Student: The target is S-adenosyl-L-homocysteine hydrolase from Sphingomonadales.

Target sequence: MLSATPAAAQTEVESATQLRRLDMMLMVTSLRCRFGSDNFQAGYEAFKRRHAATLRTAAEQALADMTRRMGRKSAIHAFDRLSTGMANSYGLGHPQLGCAELKQAAEHLLTIDGRPALVAAANSLLDGGDGATLLAQR

Starting nanobody, numbered sequentially: EVQLVESGGGLVQTGDSLRLSCAASGSDIAIYTSAWFRQAPGKQRELVARVLTDGFSIYADFAKVRFTISRDTAKQTVYLQMSSLRPEDTAVYYCAVSRRGTEYWGQGTQVTVSS

Folding the sequences together gives this model.
């Protein structure tokens, strides 16, 4: 009987996934917002540099977890599909945050120290997705 | 389950200030992203302001200068301070909190700004 998977290990994989989602969301939306006064591509690049090690470790953790679950070849394909899925999800923009709001978010992320705080910010910025849109359509 | 009740709306004059309150119950709002939205007649609901779980606030362009979102986790209340109100701010204002894709909404409070 597995008592065994520690809550900390499951939390770490969930956190890694959220950090990857944050990075992909900012990448896609920064490209969408590149024209006009709220261009934040420089802010996104600064975010990547500021958190490079944390983001790299998170991506490695997510891929390693998928590899344990399905083998390496399948994990690489699934990891690529997750990345493509995030790009498709935000290709029309963030459902609640426009370019001005995302620029503010990117600037704020430069002030954050440490992985736990970055994960909390990721969770906050990824919330309010398609659920809010569905409620509004009622 | 989180229940949200907005208050503080009403009829005011152009240039007035107004403070909206959103009382939360059922869970600690400190772990939620909190926001105010508004919906004017014939328009889509739009974000006014959002406060992240770390306390950082994000504003729509129309709100950056004139509105302030805040929360008091001890009182479990989310606030929207509105100043220099204009007729185009007339709308129903909704409080919302969200976590892990689940959202809870209040019933809305009407703000009407006369010329």
């Amino acid at each position: 009987m597995l008592s065994a998977t520690p809550a900390a290990a499951q939390t770490e994989v969930e956190s890694a996934t959220q950090l990857r989602r944050l990075d992909m969301m900012l990448m896609v939306t920064s490209l969408r917002c590149r024209f006009g006064s709220d261009n934040f591509q420089a802010g996104y690049e600064a975010f990547k540099r500021r958190h490079a090690a944390t983001l790299r470790t998170a991506a490695e953790q997510a891929l390693a977890d998928m590899t344990r679950r399905m083998g390496r070849k399948s994990a690489i394909h699934a990891f690529d599909r997750l990345s493509t899925g995030m790009a498709n999800s935000y290709g029309l923009g963030h459902p609640q945050l426009g370019c001005a709001e995302l620029k503010q978010a990117a600037e704020h992320l430069l002030t954050i120290d440490g992985r736990p705080a970055l994960v909390a910010a990721a969770n906050s910025l990824l919330d309010g997705g398609d659920g809010a849109t569905l409620l509004a359509q009622r | 389950e989180v229940q949200l009740v907005e208050s503080g709306g009403g009829l005011v004059q152009t240039g007035d200030s107004l403070r909206l309150s959103c009382a939360a119950s059922g869970s600690d709002i400190a772990i939620y992203t909190s926001a105010w939205f508004r919906q004017a007649p014939g328009k889509q609901r739009e974000l006014v302001a959002r406060v992240l779980t770390d306390g950082f606030s994000i504003y729509a362009d129309f709100a950056k200068v004139r509105f302030t979102i805040s929360r008091d986790t001890a009182k479990q209340t989310v606030y929207l301070q509105m100043s220099s109100l204009r007729p185009e701010d007339t709308a129903v204002y909704y409080c919302a909190v969200s976590r892990r894709g689940t959202e809870y909404w209040g019933q809305g409070t009407q703000v009407t700004v006369s010329s």

Tutor: Every structure here, and every gain, loss or neutral effect, is a computational estimate rather than a measurement.

Student: What does I58->L do in the binder's CDR2?

Tutor: I58 rests against target helix residues E101, Q104 and A105. The substitution is predicted to improve binding, making this mutant the working design. Leucine keeps the same partners, while binder T33 loses a hydrogen bond to target S124. The contacts don't explain the gain, though leucine's branching may fit the helix better.

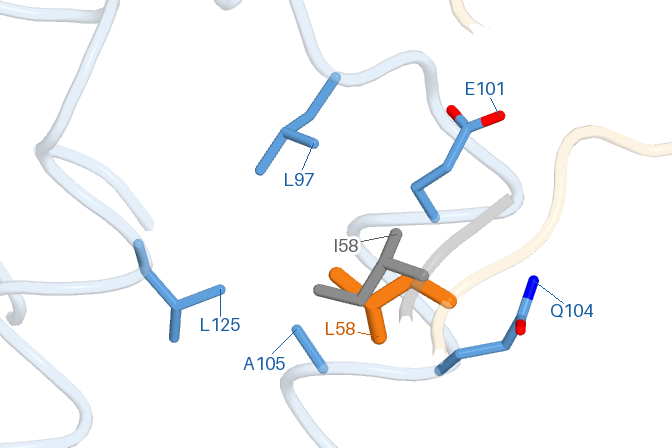
I58->L beside target L97, E101, Q104, A105 and L125, with the old side chain gray, the new one orange and target residues blue. Only one of the repeated predictions is pictured each time, with dashes for its possible hydrogen bonds; the description keeps to bonds found in a majority of the models.

Student: What about L52->D/F56->H/L58->E/Y59->F?

Tutor: In CDR2, L52 lies against target S124 and L125, F56 against target H108, and L58 along that same helix. Y59's backbone hydrogen-bonds to target Q104. The mutant scores far below the working design, with no reliable binding pose. Putting charges where two leucines pack is probably costly, but no substitution can be blamed individually.

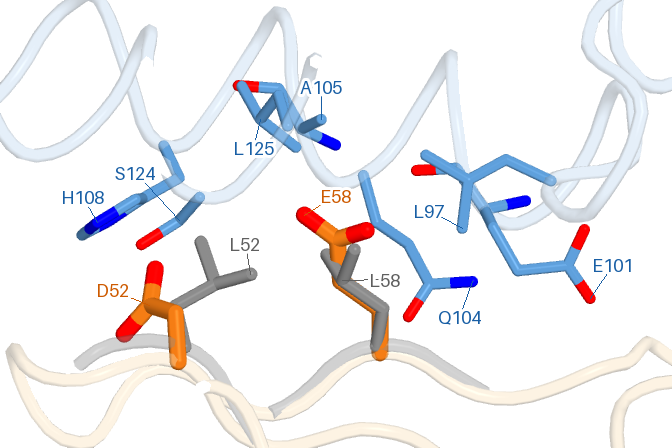
L58->E and L52->D overlaid on the earlier pose, near target E101, Q104, S124 and L125.

Student: And T33->S/L52->R?

Tutor: T33 in CDR1 touches target S124, as L52 does. This pair is predicted to impair binding severely, and the binder cannot be placed with confidence. Arginine may be too long and polar for leucine's spot, though losing threonine's methyl group could also matter.

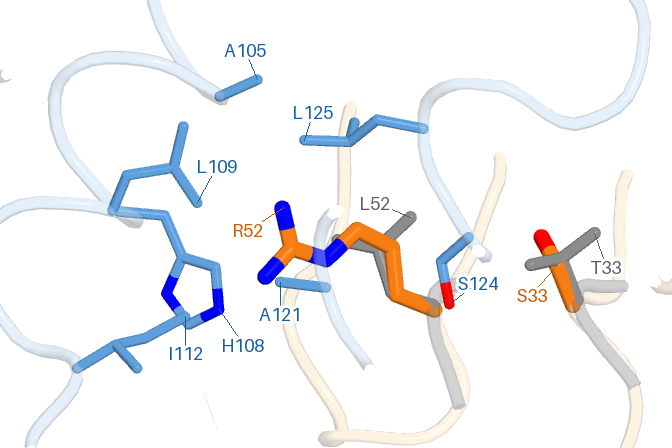
L52->R and T33->S overlaid on the earlier pose, near target H108, A121, S124 and L125.

Student: How does R100->G fare?

Tutor: R100 in CDR3 hydrogen-bonds through its backbone to target D127. Glycine is predicted to be tolerated, but is not carried forward. The bond persists, suggesting that the arginine side chain contributes little.

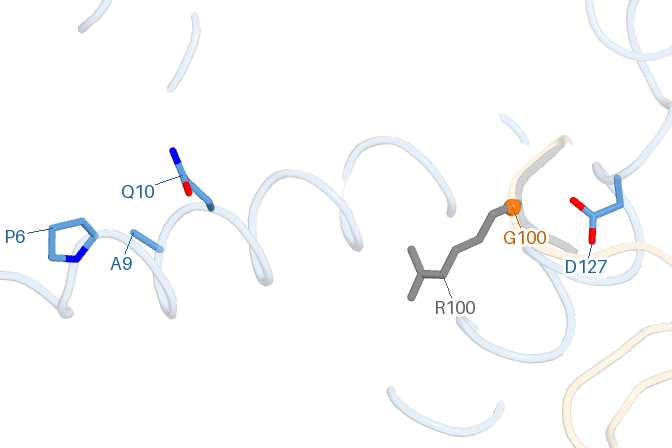
R100->G with target P6, A9, Q10 and D127.

Student: What happens with I31->F/R99->K?

Tutor: I31 in CDR1 has no stable target contact, and R99 in CDR3 only grazes target D127. The mutant scores about level, so the working design stands. Phenylalanine finds no partner, and lysine keeps both the positive charge and the marginal contact.

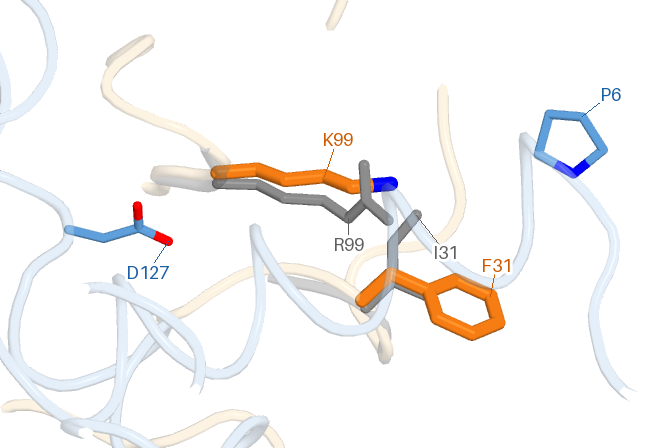
R99->K and I31->F with target P6 and D127.

Student: And R50->N/R99->G?

Tutor: R50 in CDR2 hydrogen-bonds to target Q96 and leans on target L97, while R99 is peripheral. The modelled interface deteriorates. N50 merely brushes target L97, and G99 stays marginal. Binder L58 gains contact with that leucine, but CDR3 loosens: S98 and G101 lose target D127, and E103 loses its bond to target Q96. Asparagine is plausibly too short, although glycine's flexibility could also unsettle CDR3.

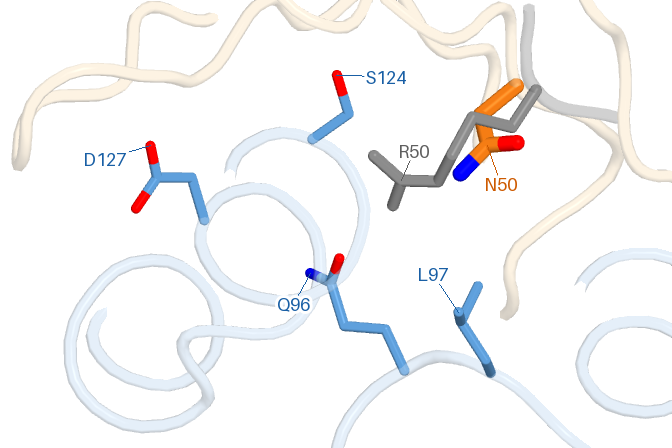
R50->N with target Q96, L97, S124 and D127.

Student: What does E103->R do?

Tutor: E103 in CDR3 hydrogen-bonds to target Q96. The substitution is predicted to be highly damaging. Arginine still bonds to that glutamine and packs against it, but binder F37, A60 and S98 lose their respective contacts with target Q96, E101 and D127. Its bulk or reversed charge may disturb the surrounding interface even as the local bond survives.

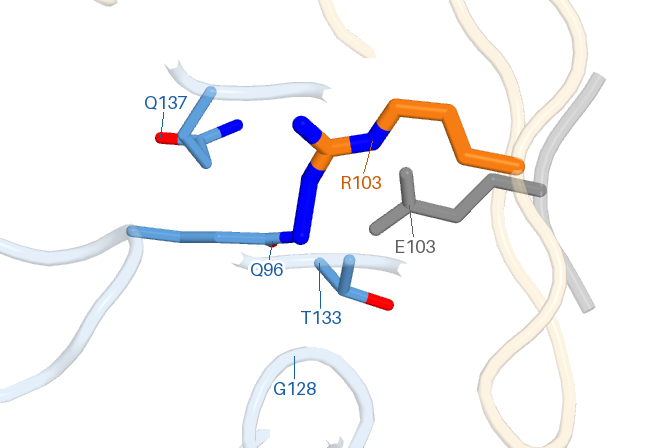
E103->R with target Q96, G128, T133 and Q137.

Student: How about D28->N/R50->K?

Tutor: D28 in CDR1 makes no lasting contact, whereas R50 engages target Q96 and L97. This mutant outperforms the working design in silico and replaces it. Lysine keeps both contacts, binder L58 now reaches target L97, and N28 remains unengaged. A slimmer cation may allow closer packing, but the two substitutions' effects cannot be separated.

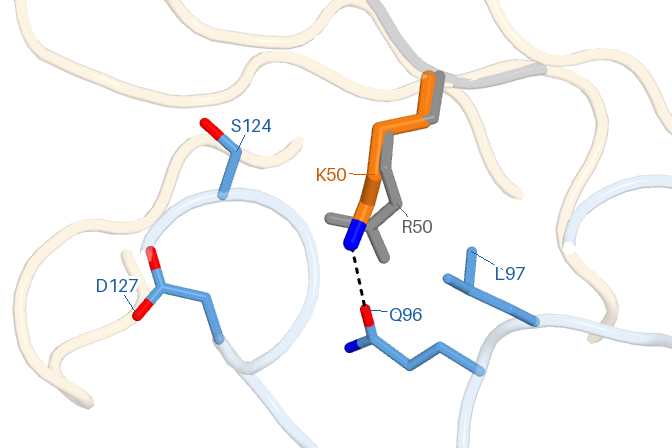
R50->K with target Q96, L97, S124 and D127.

Student: What comes of I31->D?

Tutor: I31 still has no steady partner on the target. The change is predicted to be neutral and is not kept. Aspartate finds none either, which probably explains why such different chemistry makes so little difference.

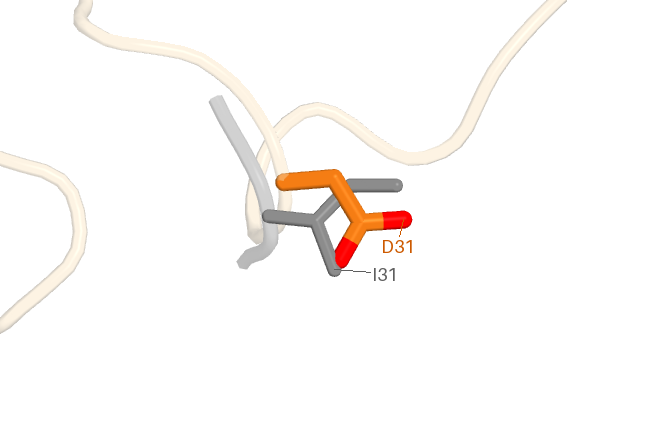
I31->D, with no target residue near enough to draw.

Student: And S34->A/T102->V?

Tutor: Neither S34 in CDR1 nor T102 in CDR3 consistently touches the target. Predicted binding is essentially unchanged, and the working design stays. The replacements make no stable contact either, so both hydroxyl groups appear dispensable.

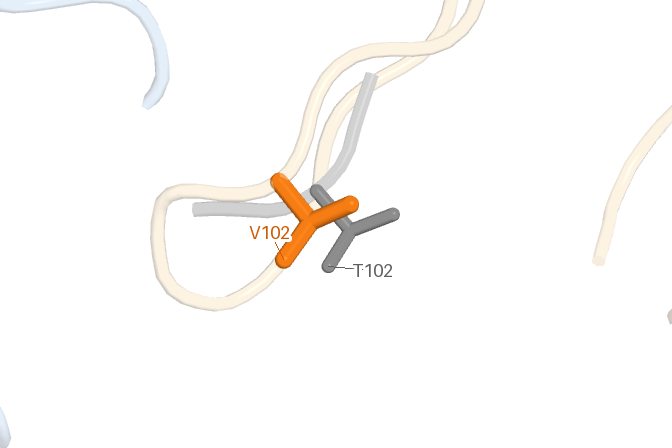
T102->V, with no target residue near enough to draw.

Student: What about L52->W/F56->Y?

Tutor: L52 covers target S124 and L125, and F56 meets target H108. The mutant underperforms badly in silico. Tryptophan additionally reaches target H108, L109 and A121, and tyrosine bonds to target Q104's backbone. However, the pose shifts. Binder K50 gains a bond to target S124's backbone, but binder T53 loses its bonds to that serine. Target E101 loses binder L47 and sits near the like-charged binder D61. The added bulk likely pushes the binder out of register, outweighing the new contacts.

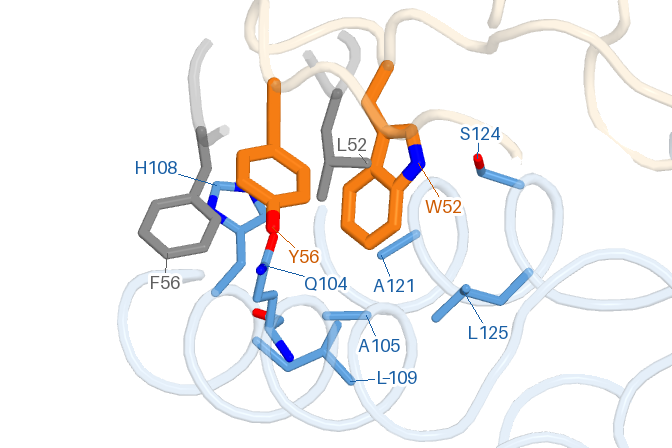
L52->W and F56->Y with target Q104, H108, L109, A121, S124 and L125.

Student: How does S57->Q/R99->L compare?

Tutor: S57 in CDR2 skims target Q104, and R99 skims target D127. The pair is predicted to be tolerated, but is not adopted. Q57 remains marginal and L99 has no steady contact, suggesting that neither side chain matters much here.

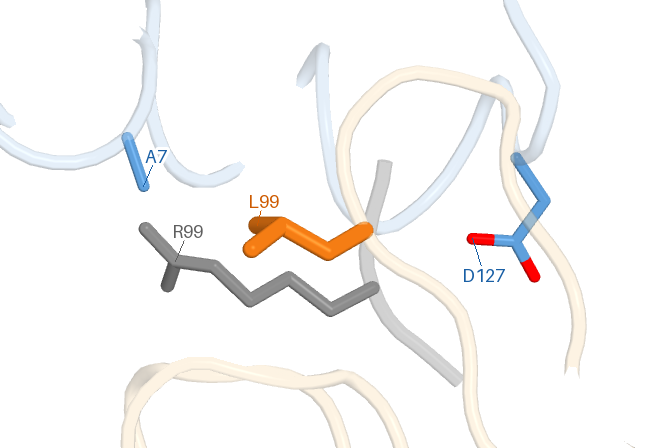
R99->L with target A7 and D127.

Student: And K50->Y/F56->T?

Tutor: K50 bonds to target Q96 and rests on target L97, while F56 covers target H108. The mutant scores far below the working design and yields no trustworthy pose. A rigid ring may not fit where lysine does, and threonine may cover the histidine poorly; either could be responsible.

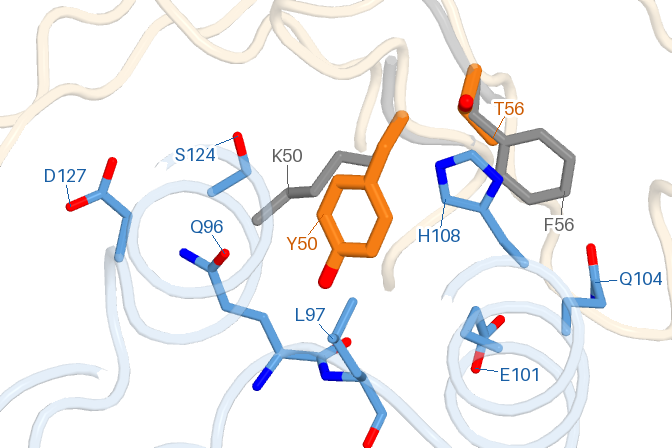
K50->Y and F56->T overlaid on the earlier pose, near target Q96, L97, H108 and S124.

Student: What happens with I31->D/R100->H/T102->V/E103->Q?

Tutor: I31 and T102 lack stable contacts, R100 now only grazes target D127, and E103 bonds to target Q96. The combination is predicted to be advantageous and becomes the working design. Q103 keeps that bond, and the backbones of binder R99 and H100 bond to target D127. Binder K50 trades its bond with target Q96 for one with target S124's backbone.

D31 and V102 remain unengaged and are neutral in earlier mutants, which points toward positions 100 and 103 without isolating either. Removing glutamate's charge may help CDR3 settle beside the acidic target D127.

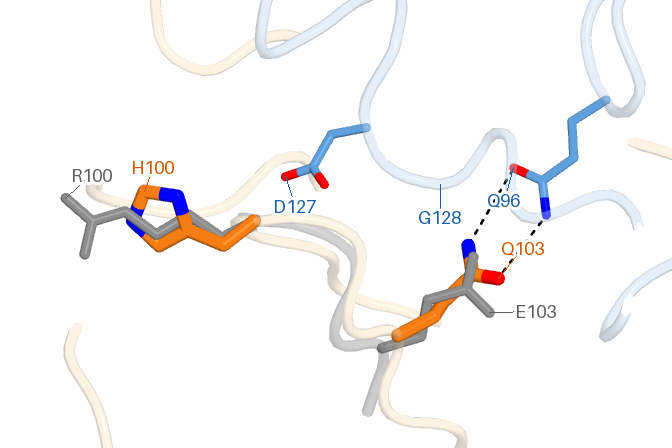
E103->Q and R100->H with target Q96, D127 and G128.

Student: And T33->E/D54->E/Y59->W/G101->P?

Tutor: T33 touches target S124, and D54 in CDR2 hydrogen-bonds to target H108. The backbones of Y59 and CDR3's G101 bond to target Q104 and D127, respectively. This set is predicted to impair binding greatly, leaving no dependable pose. Proline restricts the backbone and removes its amide hydrogen, and the larger side chains may crowd the interface, but the cause is unresolved.

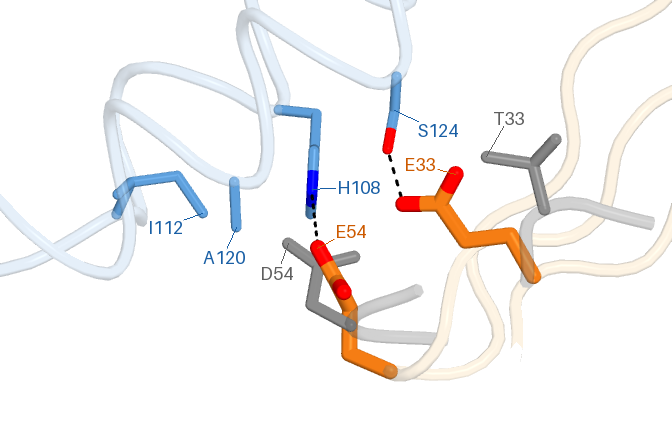
D54->E and T33->E with target H108, I112, A120 and S124.

Student: Which design comes out best overall?

Tutor: The one carrying D28->N/I31->D/R50->K/I58->L/R100->H/T102->V/E103->Q. It scores far above the starting nanobody, with a confidently modelled interface.

Its sequence: EVQLVESGGGLVQTGDSLRLSCAASGSNIADYTSAWFRQAPGKQRELVAKVLTDGFSLYADFAKVRFTISRDTAKQTVYLQMSSLRPEDTAVYYCAVSRHGVQYWGQGTQVTVSS

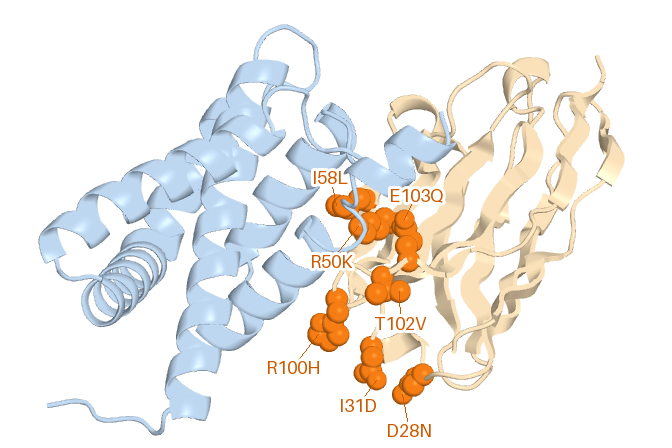
The final complex, with the target pale blue, the binder pale orange and side chains that differ from the start as orange spheres.

Student: So what does this target want from a binder?

Tutor: The predictions favor a CDR2 fitted closely to the target's helices. That means moderately sized hydrophobic side chains, with L58 against target L97, E101, Q104 and A105, and L52 against target S124 and L125. Aromatic F56 and polar D54 meet target H108, while T53 hydrogen-bonds to target S124. Binder position 50 seems to suit a long, flexible cation such as lysine.

In CDR3, they favor backbone bonds to target D127, and glutamine or glutamate at 103 facing target Q96. Framework F37 and L47 add packing against target Q96 and E101. Binder positions 31, 34, 57, 99, 100 and 102 appear permissive.

The predictions argue against arginine at binder position 103. With less certainty, since these substitutions come in groups, they also disfavor charge at 52 or 58, extra bulk at 52, asparagine or tyrosine at 50, replacing F56, and proline at 101.